Student: The target is the SH3 domain-binding glutamic acid-rich-like protein from Percomorphaceae: MSVVVFYSSVSGSLEVKKRQERIMSVLSSKKIKYRAVDITQNPEDKDLMRKIANNPKALPPQIANESTYCGDYEAFENAIEVEQLEEFLKL

The starting binder is this nanobody: QLQLVESGGGLVQAGGSLRLSCTASGSSDLMGWFRQGPGKEREFVAVIFTGDGNTYYVDSVKGRFTISRDNAKNTLYLQMNSLKSEDTAVYYCAAMNWVEGGIEYYWGKGTRVTVSS

Predicted structure:
Amino acid sequence: MSVVVFYSSVSGSLEVKKRQERIMSVLSSKKIKYRAVDITQNPEDKDLMRKIANNPKALPPQIANESTYCGDYEAFENAIEVEQLEEFLKL
Amino acid sequence: QLQLVESGGGLVQAGGSLRLSCTASGSSDLMGWFRQGPGKEREFVAVIFTGDGNTYYVDSVKGRFTISRDNAKNTLYLQMNSLKSEDTAVYYCAAMNWVEGGIEYYWGKGTRVTVSS
Repeated sequence: MSVVVFYSSVSGSLEVKKRQERIMSVLSSKKIKYRAVDITQNPEDKDLMRKIANNPKALPPQIANESTYCGDYEAFENAIEVEQLEEFLKL
Repeated sequence: QLQLVESGGGLVQAGGSLRLSCTASGSSDLMGWFRQGPGKEREFVAVIFTGDGNTYYVDSVKGRFTISRDNAKNTLYLQMNSLKSEDTAVYYCAAMNWVEGGIEYYWGKGTRVTVSS
């Protein structure tokens, strides 16, 4: 099982871009394996992200462990703050 | 190249049932069914994760459709019950793999389902 980060390579928001980069940077620095899915490639990828997040308006970034939703950026940062990142990622 | 062969489509009366099958030439990380109705965009119907067996459905089919997979045969099924005219569409089997940068999709040619009222 592996961590999946849904992101948008063509985000118009600097804030979204920074959040996406932060998530990937932290995962890489902690040597946590993950796959990045760019939801701009296929409309089906955005639909999958929203179904996993159980939120038809969900926006990237979103984090899952394969089929199991982990959370959004705010949940990710909170998990780091409380030192529960691996539990948050369902590792 | 992963190949997918669908079967089981046809003409059925409203309230009836059909079972779609899709045999894949190999395994994938996810498999699913998508459909495209007349004058509509292709829409997600159901997906199953091959690792843990978790499933997701579009709301309009919950409780009526069941996606399942036979690992030994690499065969995906969609049991469609209580069919409605709105379910009329070409149904596509898809296999999906996580790859660097996204999801790689492999598509079947589709099987037509027509629900008469």

Where does it sit?

Tutor: Across a target strand carrying R35, A36 and V37, a helix running through E44, D45, L48, K51 and I52, and a loop with E66 and S67. Numbering is sequential along each chain, with no antibody scheme. All structures and binding outcomes here are computed predictions, not laboratory measurements.

Student: The first mutant has F49->Y and Y56->L. Binder F49 rests against target I52, E66 and S67, while binder Y56 meets target K51 and I52 and hydrogen-bonds to the S67 backbone. Does the pair improve, impair or maintain binding?

Tutor: It likely impairs it, and no reliable placement emerges. The added hydroxyl or the lost ring may disturb the aromatic packing.

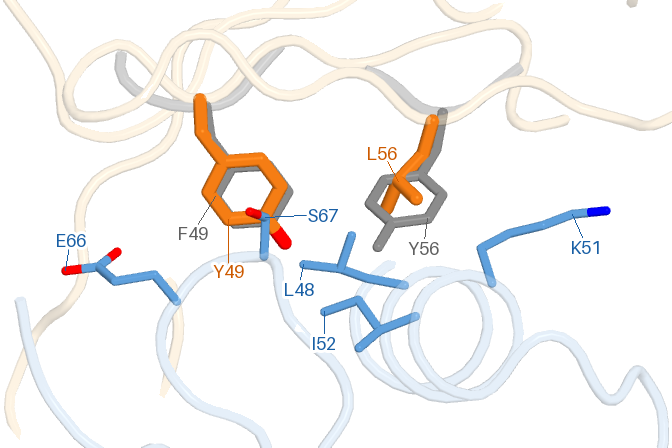
F49->Y and Y56->L by target L48, K51, I52, E66 and S67, with old side chains gray, new ones orange and target residues blue. Throughout, dashed lines are the polar contacts of just the one model drawn; the text goes by what most predictions agree on, which may be fewer bonds.

Student: Binder Y105 touches target N42 and E44 and hydrogen-bonds to D45. How would you characterise Y105->K?

Tutor: Predicted binding is about unchanged, so the start remains the current lead. Lysine forms salt bridges with target E44 and D45, perhaps just compensating for the ring. Binder W98 gains a hydrogen bond to target E66, while binder F49 loses target I52.

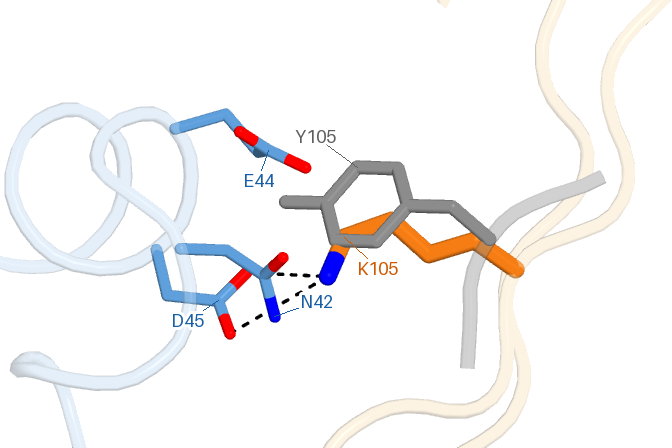
Y105->K by target N42, E44 and D45.

Student: How do you rate V99->Q, where the valine has no steady target contact?

Tutor: Harmful, most likely. The binding arrangement becomes uncertain, and the contacts don't explain why.

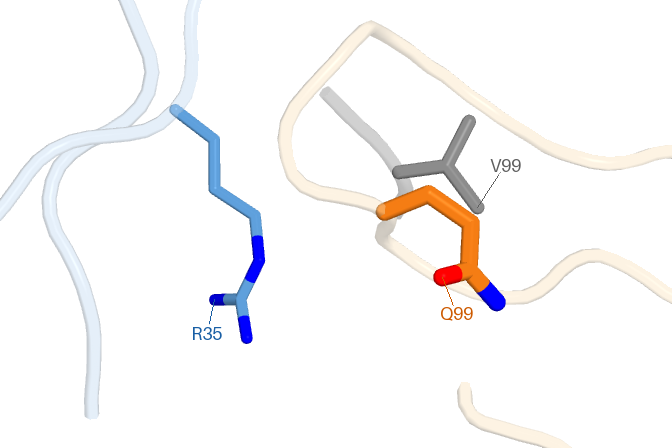
V99->Q near target R35.

Student: F49->S and Y105->I replace the rings against target I52 and E44, respectively. What is your estimate?

Tutor: They likely impair binding greatly, leaving no dependable pose. Removing both rings probably strips packing from separate parts of the site.

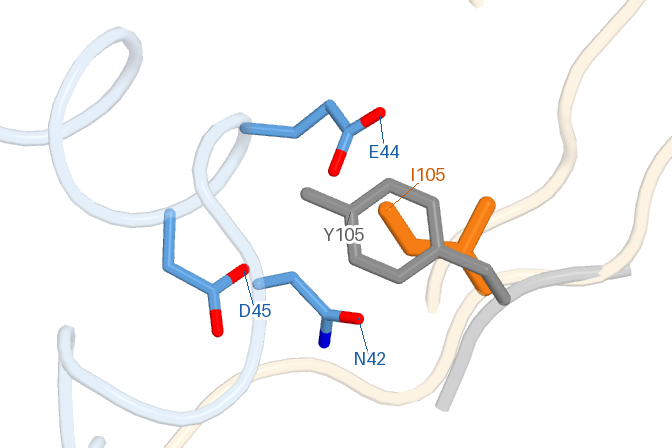
Y105->I laid onto the earlier pose, by target N42, E44 and D45.

Student: Characterise V99->D with G102->Y. The valine has no regular partner, but the glycine's backbone hydrogen-bonds to that of target A36.

Tutor: Impaired binding is predicted, with no clear docking. Tyrosine may crowd the backbone pairing, though the aspartate could also contribute.

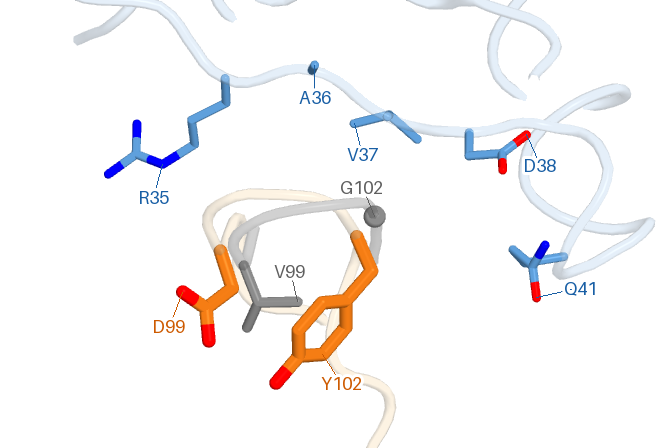
G102->Y and V99->D near target R35, A36, V37, D38 and Q41.

Student: Rate F49->L with G101->A. The ring lies between the target's helix and loop, and the glycine only grazes target A36, V37, D38 and Q41.

Tutor: Very harmful, most likely, and the nanobody's position is unresolved. Leucine is hydrophobic but may not fill a flat ring's space, and alanine could restrict the binder's loop.

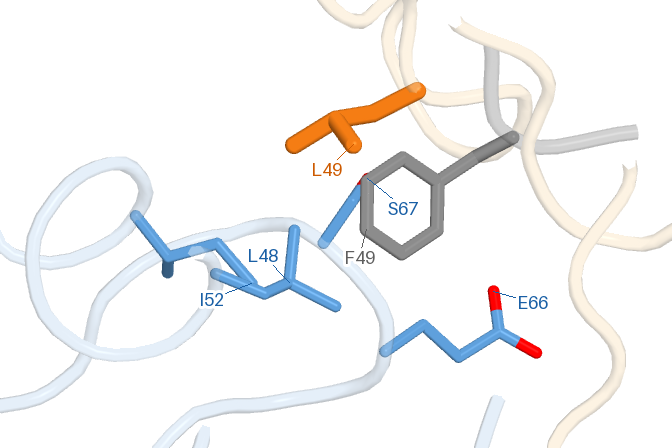
F49->L by target L48, I52, E66 and S67.

Student: What do you estimate for W98->A with Y105->A? The tryptophan covers target V4, R35 and V37, and the tyrosine meets the helix's acidic end.

Tutor: They likely impair binding severely, and no convincing complex forms. Methyl groups presumably cannot replace so much buried surface.

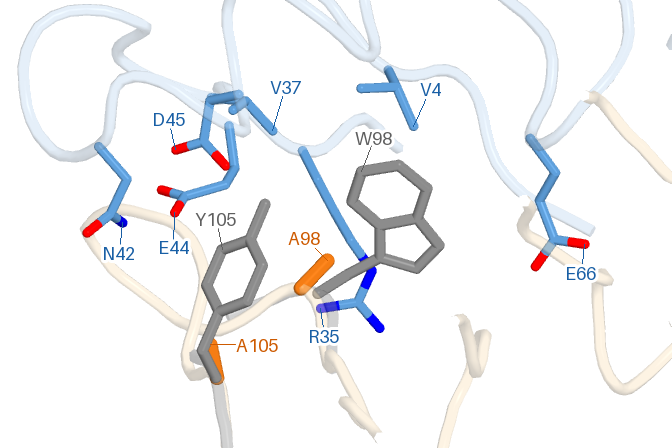
W98->A and Y105->A laid onto the earlier pose, by target V4, R35, V37, E44 and D45.

Student: Binder I103 sits against target V37. What is the outcome of I103->F?

Tutor: Weaker predicted binding, without a trustworthy pose. This spot seems to suit a compact, branched side chain better than a broad ring.

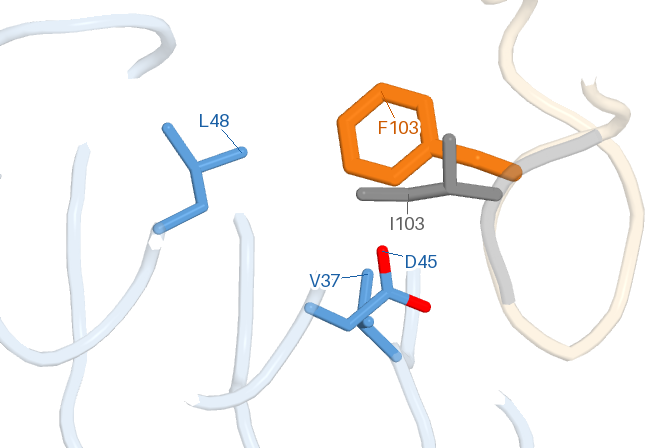
I103->F by target V37, D45 and L48.

Student: How do G101->Y and Y105->S rate? The glycine skims the target strand, and the tyrosine bonds to target D45.

Tutor: Harmful, most likely, with the placement in doubt. Serine may be too short to reach the acidic patch, but its effect can't be separated from the other swap's.

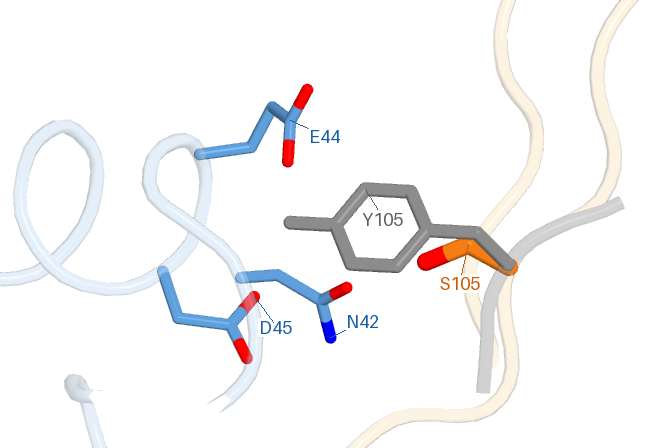
Y105->S by target N42, E44 and D45.

Student: Binder D52 and N54 both hydrogen-bond to target S67. What should I expect from D52->S with N54->I?

Tutor: They likely impair binding, and the geometry is unsettled. Serine has less reach and isoleucine's side chain cannot hydrogen-bond, so the hold on that loop may loosen.

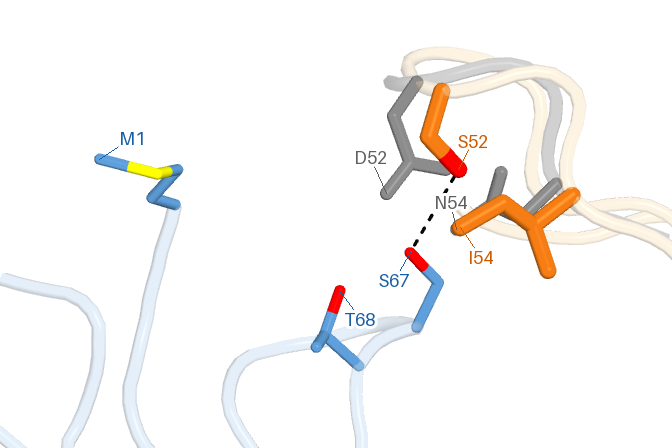
N54->I and D52->S near target M1, S67 and T68.

Student: Characterise F49->S with G101->S, replacing the ring on target I52, E66 and S67 and the glycine near target A36.

Tutor: Greatly impaired binding is predicted, with no firm placement. Losing the ring is a plausible cause, though it again changes alongside another residue.

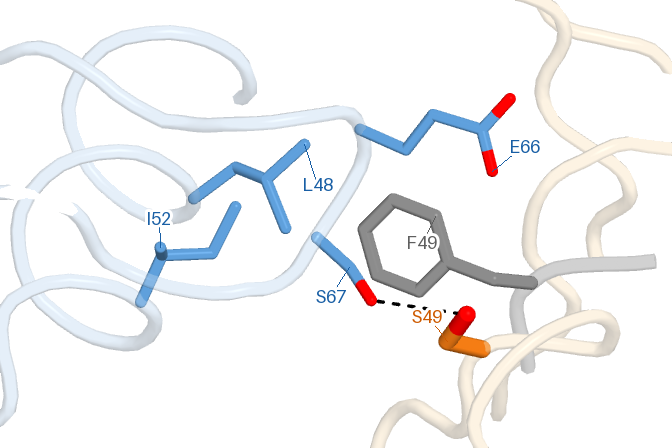
F49->S by target L48, I52, E66 and S67.

Student: Rate D52->N alone, at the aspartate that bonds to target S67.

Tutor: Very harmful, most likely, and no credible pose remains. Asparagine is similar in size, so the charge or the paired acceptor oxygens may matter. The contacts don't explain why the earlier mutant with serine here suffers less.

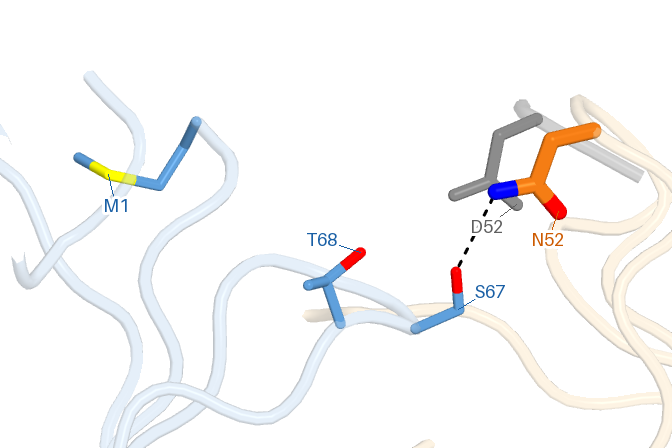
D52->N near target M1, S67 and T68.

Student: Estimate M96->L with G101->N. The methionine has no lasting target contact, and the glycine brushes the target strand.

Tutor: They likely impair binding. The complex is poorly defined, and the contacts offer no clear cause.

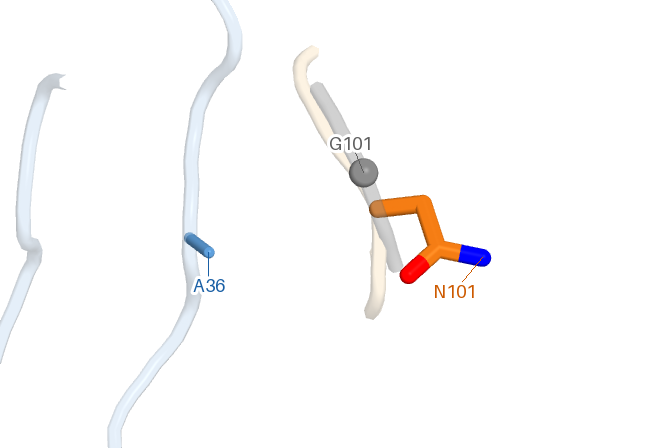
G101->N near target A36.

Student: How would you characterise N54->T? The asparagine both touches and hydrogen-bonds to target S67.

Tutor: Improved binding is predicted, and this mutant becomes the current lead. Threonine stays against target S67 without the hydrogen bond, and binder F49 loses target I52. Those losses don't explain a gain, but a small polar, branched residue may suit this binder turn.

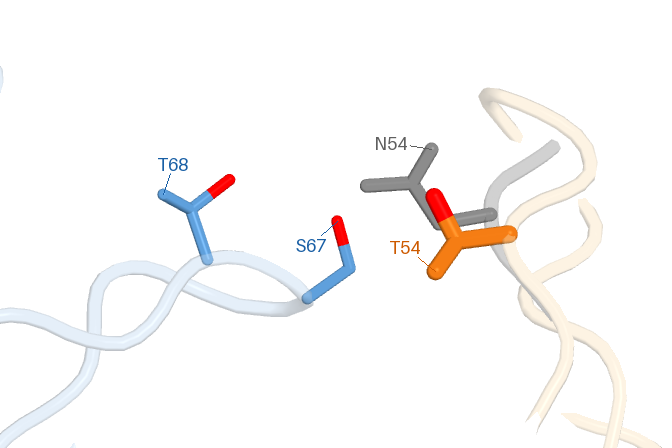
N54->T by target S67 and T68.

Student: On that lead, rate G101->T with I103->M. The glycine grazes target A36, V37 and D38, and the isoleucine meets target V37 and D45.

Tutor: Very harmful, most likely. Threonine hardly reaches target A36, while methionine leaves target V37 and only skims N42, D45 and L48. As with I103->F, losing isoleucine's fit may be responsible, though threonine could share the blame.

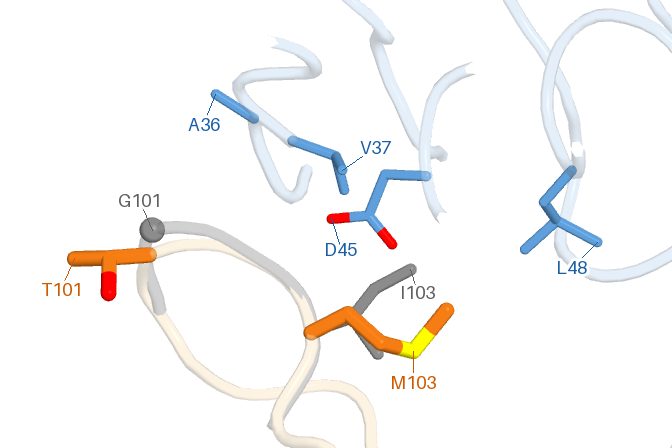
I103->M and G101->T by target A36, V37, D45 and L48.

Student: What is your estimate for G101->W with Y105->K? The glycine lightly touches the target strand, and the tyrosine contacts target N42, E44 and D45.

Tutor: They likely improve binding, and both join the current lead. Tryptophan lies against target Y7, M24 and A36, and lysine forms salt bridges with target E44 and D45. Binder W98 gains target F6 and L48, and binder E100 pairs its backbone with target A36. Meanwhile binder L30 slips from target L48, and binder R42 and W107 lose target E44.

Since lysine alone is about neutral in the starting design, tryptophan's reach onto a hydrophobic patch may supply the gain, but no mutant isolates it.

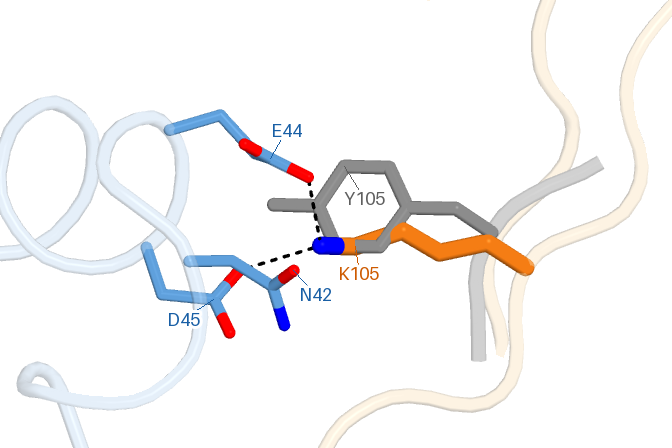
Y105->K by target N42, E44 and D45.

Student: Characterise G102->R, where the glycine pairs with the backbone of target A36.

Tutor: Predicted binding is sharply impaired, with no reliable docking. As with tyrosine here, a bulky side chain may obstruct the backbones' close approach.

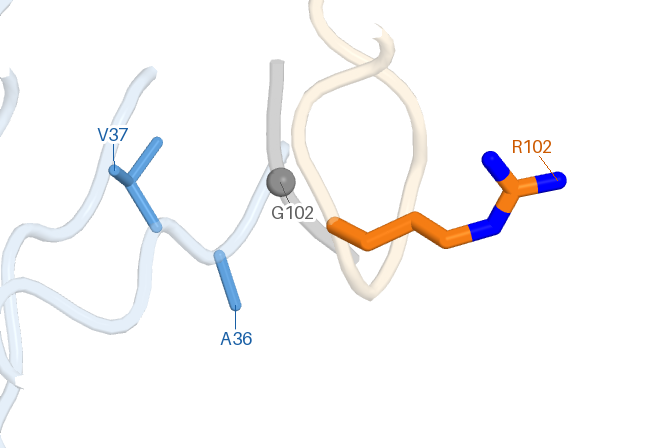
G102->R by target A36 and V37.

Student: Rate L30->F with T50->L. The leucine now only brushes target L48, and the threonine has no steady target partner.

Tutor: Beneficial, most likely, so both enter the current lead. Phenylalanine settles against target L48, while binder L50 makes no lasting target contact. Binder W98 gains target E66 and releases L48, and binder F49 loses target E66. The larger ring may fill a hydrophobic gap, although either swap could contribute.

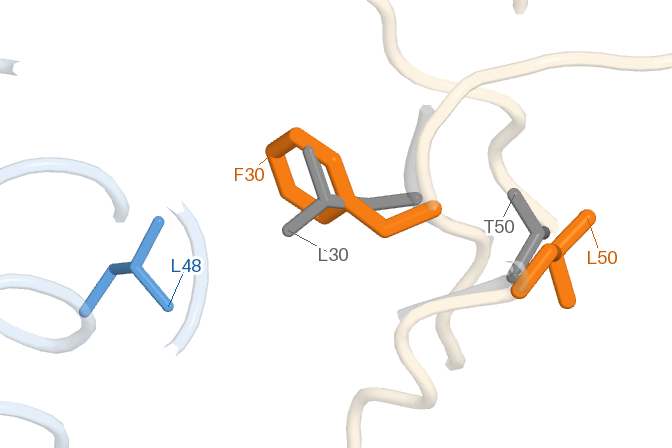
L30->F and T50->L with target L48.

Student: Estimate F49->I with E100->D. The ring now rests on target S67, and the glutamate's backbone bonds to target A36.

Tutor: They likely impair binding greatly, and the pose becomes uncertain. Isoleucine may fit the ring's space poorly, or aspartate may bend the binder's loop away from the strand.

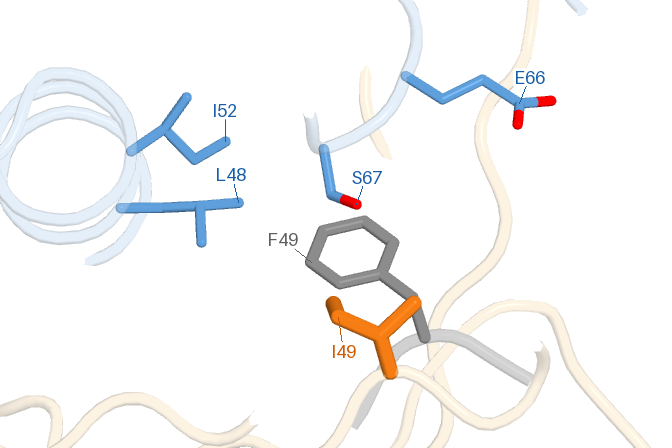
F49->I by target L48, I52, E66 and S67.

Student: Which design comes out best overall?

Tutor: The one carrying L30->F, T50->L, N54->T, G101->W and Y105->K: QLQLVESGGGLVQAGGSLRLSCTASGSSDFMGWFRQGPGKEREFVAVIFLGDGTTYYVDSVKGRFTISRDNAKNTLYLQMNSLKSEDTAVYYCAAMNWVEWGIEKYWGKGTRVTVSS

Its predicted binding is far better than the start's, with moderate confidence in the modelled interface.

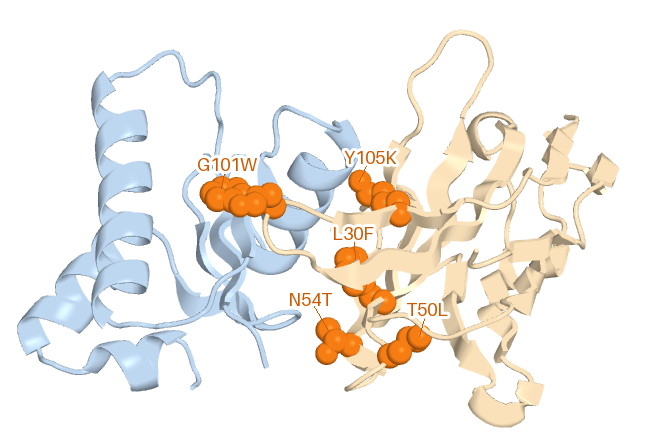
The final complex, with the target pale blue, the binder pale orange and side chains that differ from the start as orange spheres.

Student: So what does this target want from a binder?

Tutor: The predictions favor backbone pairing with target A36, through binder E100 and G102, surrounded by hydrophobic packing. Binder W98 covers target V4, F6 and V37, binder W101 reaches target Y7, and the branched binder I103 fits target V37.

Along the helix, they favor aromatic rings, with binder F30 on target L48 and binder F44 and Y56 on target K51, which also forms a salt bridge with binder D59. Target E44 and D45 accept either lysine or tyrosine at binder position 105. At target S67, the preferred binder residues are phenylalanine at 49, aspartate at 52 and threonine at 54.

The predictions argue against bulk at binder position 102, phenylalanine at 103, asparagine at 52 and glutamine at 99, even though the valine there lacks a steady contact. Every mutant replacing binder F49 also fares worse, so that ring looks worth keeping, though each of them carries a second swap.